Client: My target is a DUF2247 family protein from Bacillus, possibly just one domain of it: MKITLNTFKVHHVNYDWKTLYVGLKQEWINKIEVMNYAVEYLMNHPVVQQEEILELAWGDKDEIEEAILNIIRVEENSFYAIEKRKWRYVILLEVKSKYSDHATELLGKLAEVYADMNYPEDMEDFIHYQPSNNRCNSCLYFYEKNINGLCNLFQDFLVKEKQNIQNGLPL

The starting design is a 68-residue minibinder: DDDDRRSESSDDIEALVELLEWLFEFVKKKLKKDGDIDDEEIKRMLKVLLKIAEKLFEVIIELIEEND

The predicted pose of the binder on its target:
């Protein structure tokens, strides 16, 4: 799944250098999105004239993560967990947007995000793996009946997570 | 109030012009230091300049429309 600056814009989630740093470090975005953000930053802050930002804007920087840290000028530990939570929220919104019509596939993608985020306890209530054996018709029946309940728990989680992001809560 | 609004729009135009001037000076400095810049590097620099110039023209057009 491809995450871009437009993904944040569509879902109305704010982003800045800290967000880009974490996204790049976790490999959720690529260098091109950092270049695009550098251009956006220059246009929105034309008085701030830093050569490192220009070098990022035209892709002339080899150590992109270090350059971003120099721009931020705060310790990584002060923002990493907060921004990682914001990233989880945006990824989950994009997954919902992409798979909302396919509940079984949606739940499978949620399990992938759960694993990628190192099994956070706050997602456990709606994570469910499809039964593996086609010989159990009653297992399939219970799984299908439970799907709507899990999707409702996921929706409730997103509503709560929006508030958590607004309050700057870390993962 | 109108003078403050025009002053703010004029300040925005001035800031963008200064940004463009800075970008041109940085390109000149880079050409002197690094010797030859290849075509792809020139393209990237022009793309950045074009995006900022587009913003400048949008601000100028908005100012003209407000004064009409």
């Amino acid at each position: 799944m491809k995450i871009t600056l437009n993904t944040f814009k569509v879902h109305h989630v704010n982003y800045d250098w800290k967000t880009l740093y974490v996204g790049l470090k976790q490999e959720w975005i690529n260098k091109i999105e950092v270049m695009n953000y550098a251009v956006e930053y220059l246009m929105n802050h034309p008085v701030v004239q830093q050569e490192e930002i220009l070098e990022l804007a035209w892709g002339d920087k080899d150590e992109i993560e270090e350059a971003i840290l120099n721009i931020i000028r705060v310790e990584e530990n002060s923002f990493y967990a907060i921004e990682k939570r914001k990233w989880r929220y945006v990824i989950l919104l994009e997954v919902k947007s992409k798979y909302s019509d396919h509940a079984t596939e949606l739940l499978g993608k949620l399990a992938e995000v759960y694993a990628d985020m190192n099994y956070p306890e706050d997602m456990e209530d709606f994570i469910h793996y499809q039964p593996s054996n086609n010989r159990c018709n009653s297992c399939l029946y219970f799984y299908e009946k439970n799907i709507n309940g899990l999707c409702n728990l996921f929706q409730d989680f997103l509503v709560k997570e929006k508030q958590n992001i607004q309050n700057g809560l870390p993962l | 109030d109108d003078d403050d609004r025009r002053s703010e729009s004029s300040d925005d135009i001035e800031a963008l012009v200064e940004l463009l001037e800075w970008l041109f000076e940085f390109v000149k400095k880079k050409l002197k230091k690094d010797g030859d810049i290849d075509d792809e590097e020139i393209k990237r620099m022009l793309k950045v300049l074009l995006k900022i110039a587009e913003k400048l023209f949008e601000v100028i057009i908005e100012l003209i429309e407000e004064n009409d």

Where do they meet?

Consultant: Two binder helices lie across a partly hydrophobic patch. The target contributes helical residues V39, L42, M43, E51, L54, A57 and W58, and loop residues P46, V47, Q49, Q50, G59 and D60. The structures and outcomes I describe all come from computation, with no experimental test behind them. Each candidate is compared with the parent, meaning the best design so far.

Client: What does L19R do in the binder?

Consultant: It is predicted to be harmful. L19, on the first helix, rests against the target's L42 and P46, and with arginine the model finds no convincing way to dock the binder. A charge is probably hard to accommodate between those nonpolar side chains.

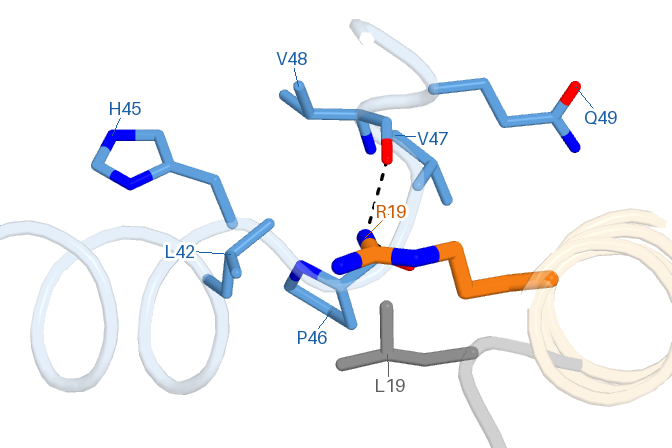
L19R near the target's L42 and P46, with the old side chain gray, the new one orange and target residues blue. Throughout, dashed lines are the polar contacts of just the one model drawn; the description keeps to bonds found in a majority of the models.

Client: And I52L?

Consultant: This swap is computed to be unfavorable. I52, on the second helix, touches the target's M43, while the leucine version has no reliable bound position. The two residues are equally large, so the place where the side chain branches may matter.

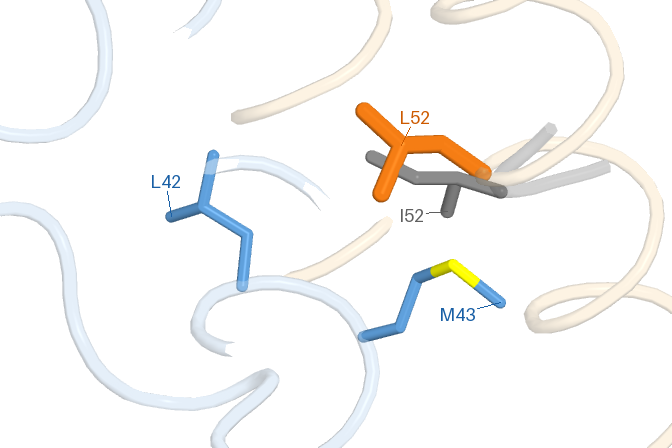
I52L beside the target's L42 and M43.

Client: How does A15Y fare?

Consultant: The prediction is that it is harmful. The first helix's A15 sits against the target's P46, and tyrosine leaves the docking uncertain. A spot that suits a methyl group may have no room for a ring.

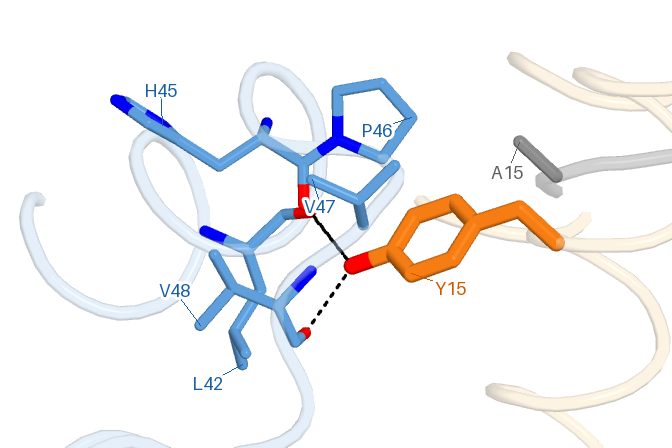
A15Y with the target's L42, H45 and P46.

Client: What about V48I?

Consultant: It is computed to be unfavorable. V48, on the second helix, nestles among the target's V39, A57 and W58. Isoleucine adds just one carbon, yet no dependable complex emerges, which suggests a tight fit.

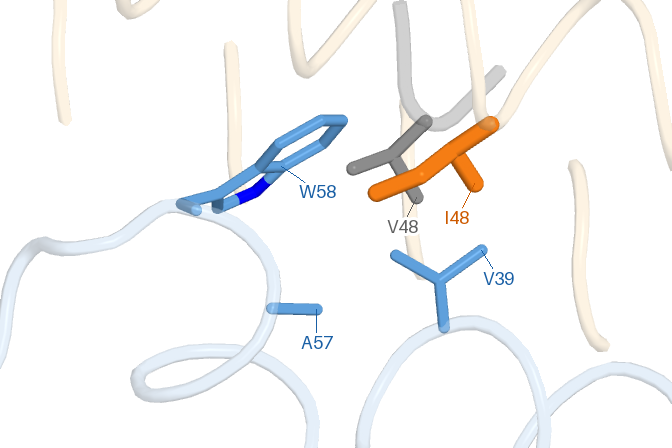
V48I among the target's V39, A57 and W58.

Client: Suppose K51W and K55Y go in together?

Consultant: Together they are predicted to be harmful. These second-helix lysines lean on the target's V39 and M43 respectively, presumably through their hydrocarbon stems. With both rings present, the binder cannot be placed with confidence. Either swap could be responsible.

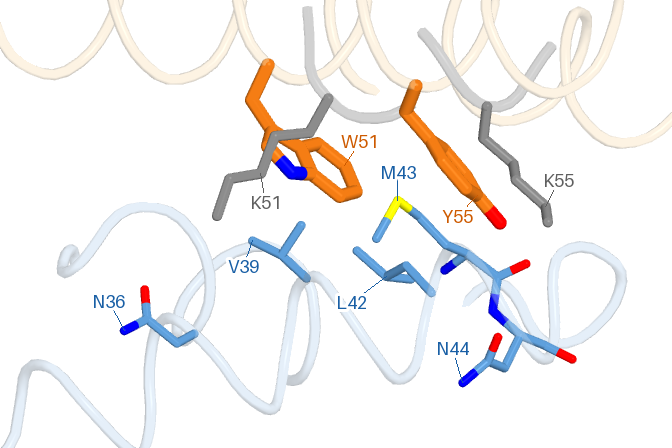
K51W and K55Y, laid onto the parent's pose, near the target's V39 and M43.

Client: And L16I with K29I?

Consultant: That pair is computed to be unfavorable, and its binding mode is unresolved. In the parent's first helix, L16 only grazes the target's M43 and P46, while K29 forms a salt bridge with the target's E51. Isoleucine cannot supply that charge, but I can't separate its loss from the change at 16.

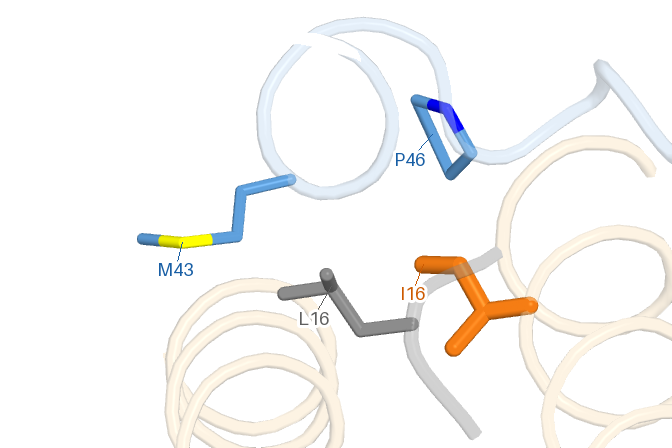
L16I near the target's M43 and P46.

Client: What happens with K30W and E41Y?

Consultant: The combination is predicted to be harmful. The target's D60 has a salt bridge to K30 on the first helix and a like-charged neighbor in E41 on the second. The swaps remove the attraction and the possible repulsion together while adding bulk, and no trustworthy arrangement results. Their separate effects are unknown.

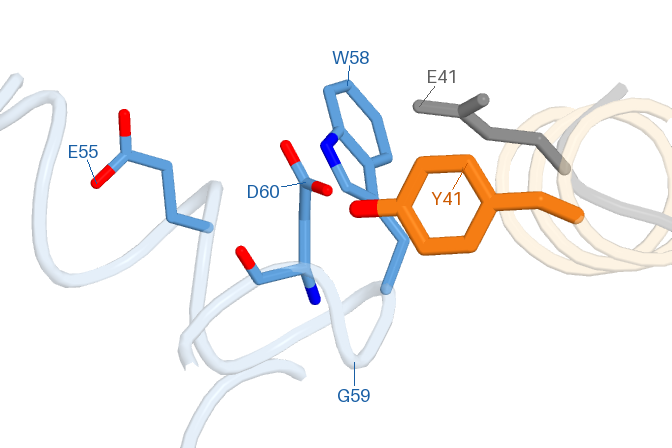
E41Y, laid onto the parent's pose, near the target's W58, G59 and D60.

Client: How about R44M?

Consultant: Methionine there is computed to be unfavorable. R44, on the second helix, lies against the target's W58 and hydrogen-bonds to its backbone. Methionine's side chain cannot donate that bond, which may be why the binder no longer settles into a clear position.

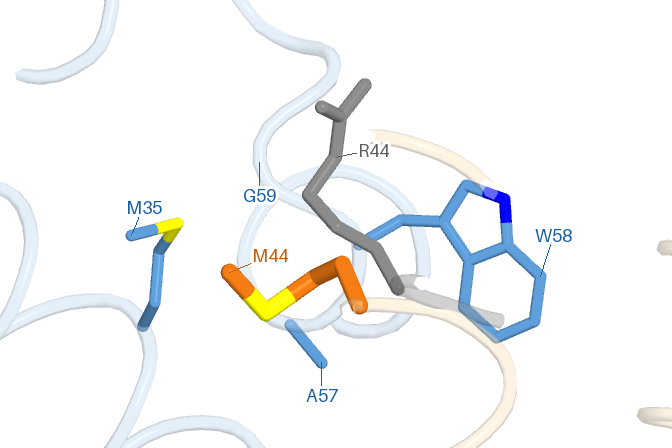
R44M with the target's A57, W58 and G59.

Client: What does A15F give?

Consultant: It is predicted to be harmful. Alanine's contact with the target's P46 gives way to an uncertain complex, as with tyrosine. Phenylalanine lacks the hydroxyl, so ring size looks like the shared problem.

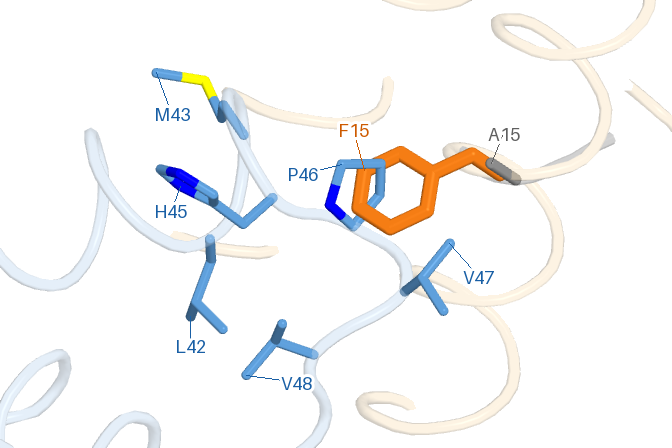
A15F, laid onto the parent's pose, near the target's H45 and P46.

Client: And L23K?

Consultant: This candidate is computed to be unfavorable. L23, on the first helix, meets the target's L54, whereas the lysine version yields no credible docking. The likely cost is putting a charge into a hydrophobic contact.

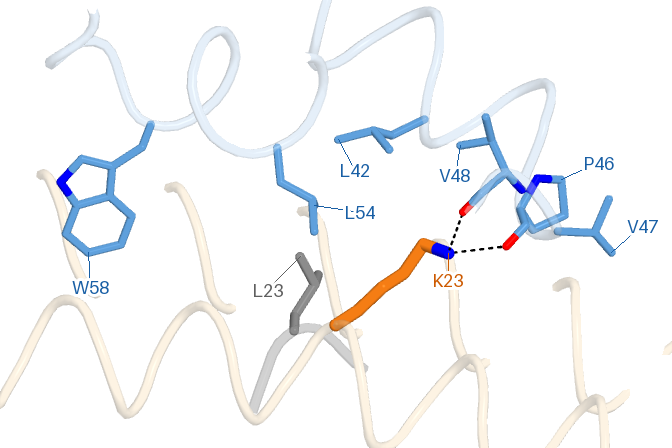
L23K near the target's L54 and W58.

Client: What about F26T?

Consultant: F26T is predicted to be helpful, and this candidate becomes the parent. On the first helix, F26 touches the target's E51, L54 and W58. The smaller threonine keeps E51 and L54, and the binder's K30 now reaches W58. Perhaps the ring crowds this spot, and removing it lets the surfaces settle together.

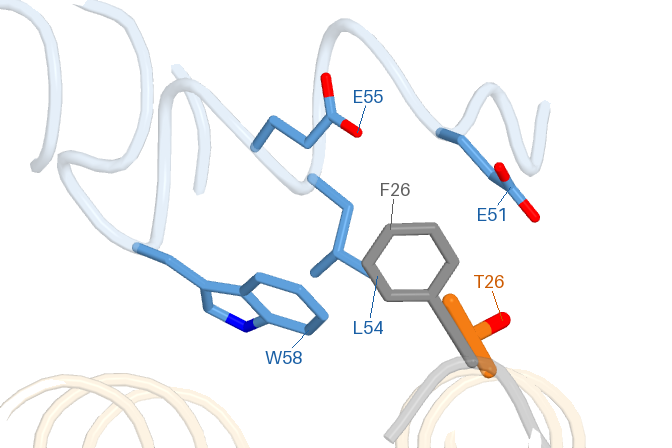
F26T with the target's E51, L54 and W58.

Client: How does I52V compare with that parent?

Consultant: It is predicted to be harmless, with no real gain, so I52 stays. Valine still touches the target's M43, although the binder's K30 loses contact with W58. Valine and isoleucine both branch at the first side-chain carbon, unlike leucine, so that shape may be what suits this position. The leucine result does come from an earlier parent.

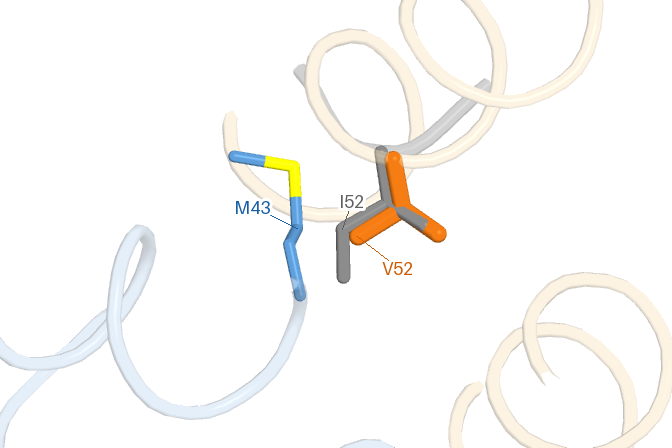
I52V beside the target's M43.

Client: And I52W?

Consultant: Tryptophan is predicted to be very harmful. Where isoleucine rests on the target's M43, the large ring leaves the model unsure how the proteins meet. That fits a preference for a compact, branched side chain.

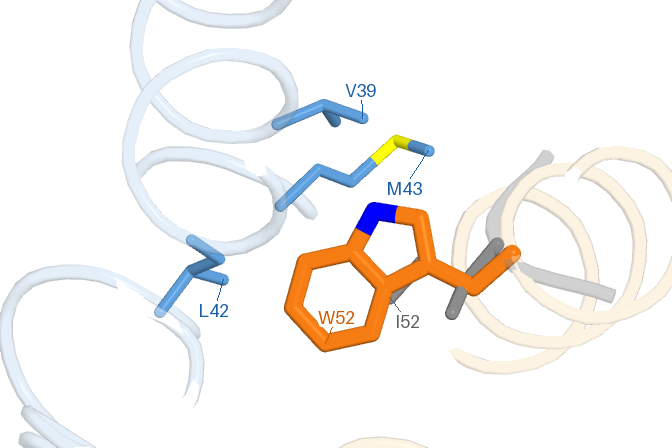
I52W, laid onto the parent's pose, near the target's V39, L42 and M43.

Client: What does L23I do?

Consultant: It is computed to be strongly favorable and is carried forward with F26T. Isoleucine keeps leucine's contact with the target's L54, and on the other helix the binder's K51 picks up M43. Unlike lysine, it preserves the hydrophobic character, and its shape may seat the helices better. The contacts alone don't explain so large a gain.

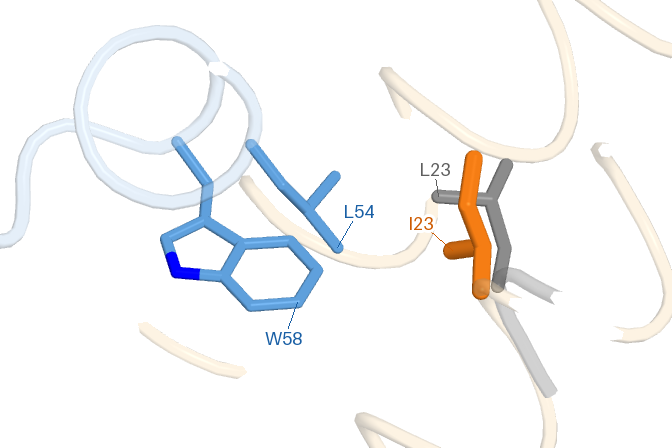
L23I with the target's L54 and W58.

Client: How about V48A?

Consultant: This one is computed to be strongly unfavorable. Valine fits against the target's V39, A57 and W58, but alanine loses A57 and only brushes the others, probably leaving a gap. With isoleucine also faring worse, valine appears to be the size this hollow accepts.

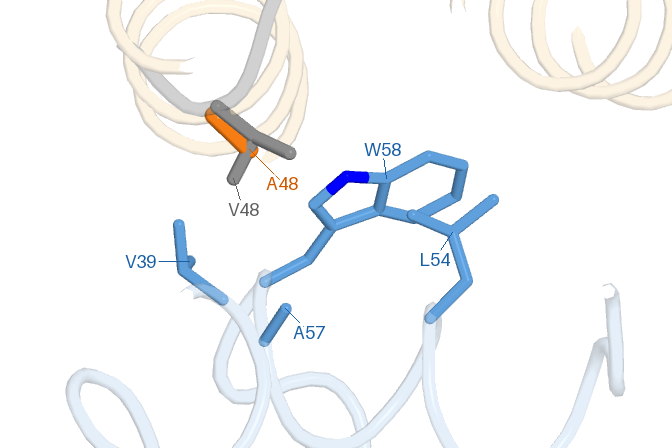
V48A among the target's V39, A57 and W58.

Client: And M45F?

Consultant: The swap is predicted to be very harmful. Phenylalanine on the second helix still touches the target's W58, as methionine does. However, the binder's V48 loses W58, and so does T26, which reaches it in the current parent. The rigid ring may hold W58 away from these neighbors, where flexible methionine can fit around it.

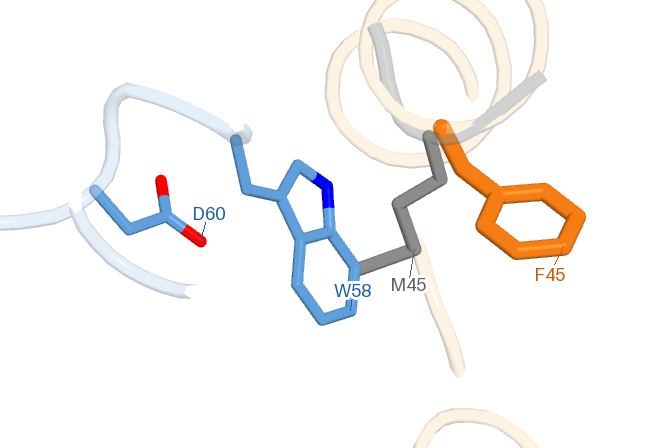
M45F near the target's W58 and D60.

Client: What of L19P with K51R?

Consultant: Jointly they are computed to be strongly unfavorable. In the parent, L19 meets the target's L42 and P46, and K51 meets V39 and M43; the candidate has no well-defined complex. Proline tends to disrupt helices, making it the likelier cause, but arginine's part isn't isolated.

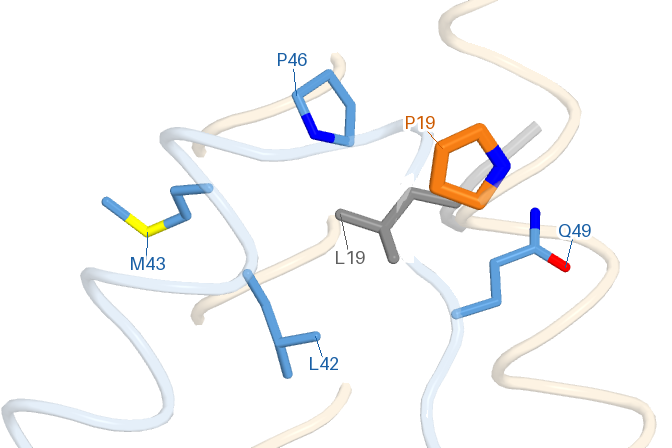
L19P near the target's L42, M43 and P46.

Client: And E18D with K55F?

Consultant: This pair is predicted to be helpful, and both swaps join the parent. Position 18, on the first helix, only skims the target's Q49 with either acid. F55 takes over lysine's contact with the target's M43, while the binder's K51 loses its own. An aromatic ring suits methionine, so F55 is a plausible source of the gain, though neither swap appears alone. Tyrosine at 55 fared worse, but alongside K51W and in a different parent.

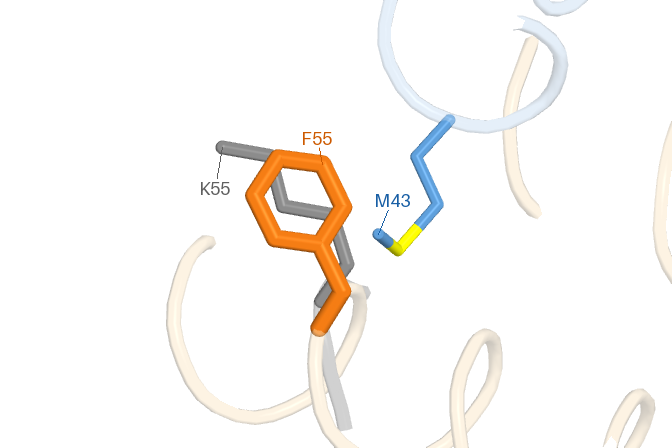
K55F beside the target's M43.

Client: What happens with V27A and I64E?

Consultant: They are predicted to be harmless but bring no clear benefit, so the parent is unchanged. Alanine at 27, on the first helix, still touches the target's W58, and the binder's K30 gains a contact with that tryptophan which this parent lacks. Position 64, on the second helix, has no consistent target contact before or after. Both positions seem tolerant, though opposing effects could cancel.

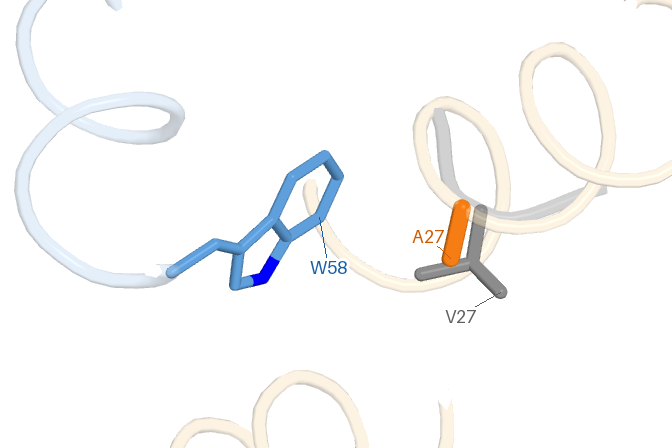
V27A beside the target's W58.

Client: Which design comes out best overall?

Consultant: The one carrying E18D, L23I, T26 from F26T, and K55F. It is computed to be far better than the start, with a confidently modelled interface. Its sequence is: DDDDRRSESSDDIEALVDLLEWIFETVKKKLKKDGDIDDEEIKRMLKVLLKIAEFLFEVIIELIEEND

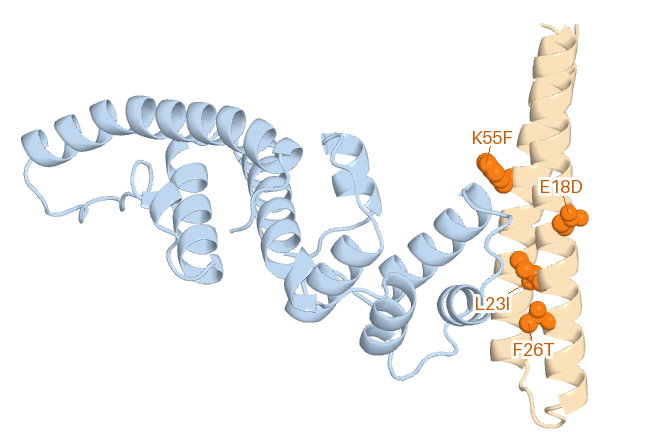
The final complex, with the target pale blue, the binder pale orange and the side chains that differ from the start as orange spheres.

Client: So what does this target want from a binder?

Consultant: The predictions favor closely fitted, mostly hydrophobic side chains, with charges toward the edge. On the binder's first helix, that means a small A15 against the target's P46, L19 against L42 and P46, and I23 against L54. The modest T26 is preferred to phenylalanine beside the target's E51, L54 and W58. The binder's W22 spans Q49, Q50, E51 and L54, though no candidate probes it.

On the second helix, they favor V48 among the target's V39, A57 and W58, flexible M45 on W58, and isoleucine or valine at 52 against M43. F55 also meets M43, with its support coming from a paired swap. R44 is worth keeping: in the final model it lies against W58, hydrogen-bonds to its backbone, and joins the binder's K30 in forming salt bridges with the target's D60.

The predictions argue against positive charge at binder positions 19 and 23, aromatic rings at 15, 45 and 52, leucine at 52, and either enlarging or shrinking V48. Proline within the first helix is suspect too. Shape seems to matter as much as hydrophobicity here, so even conservative swaps need judging individually.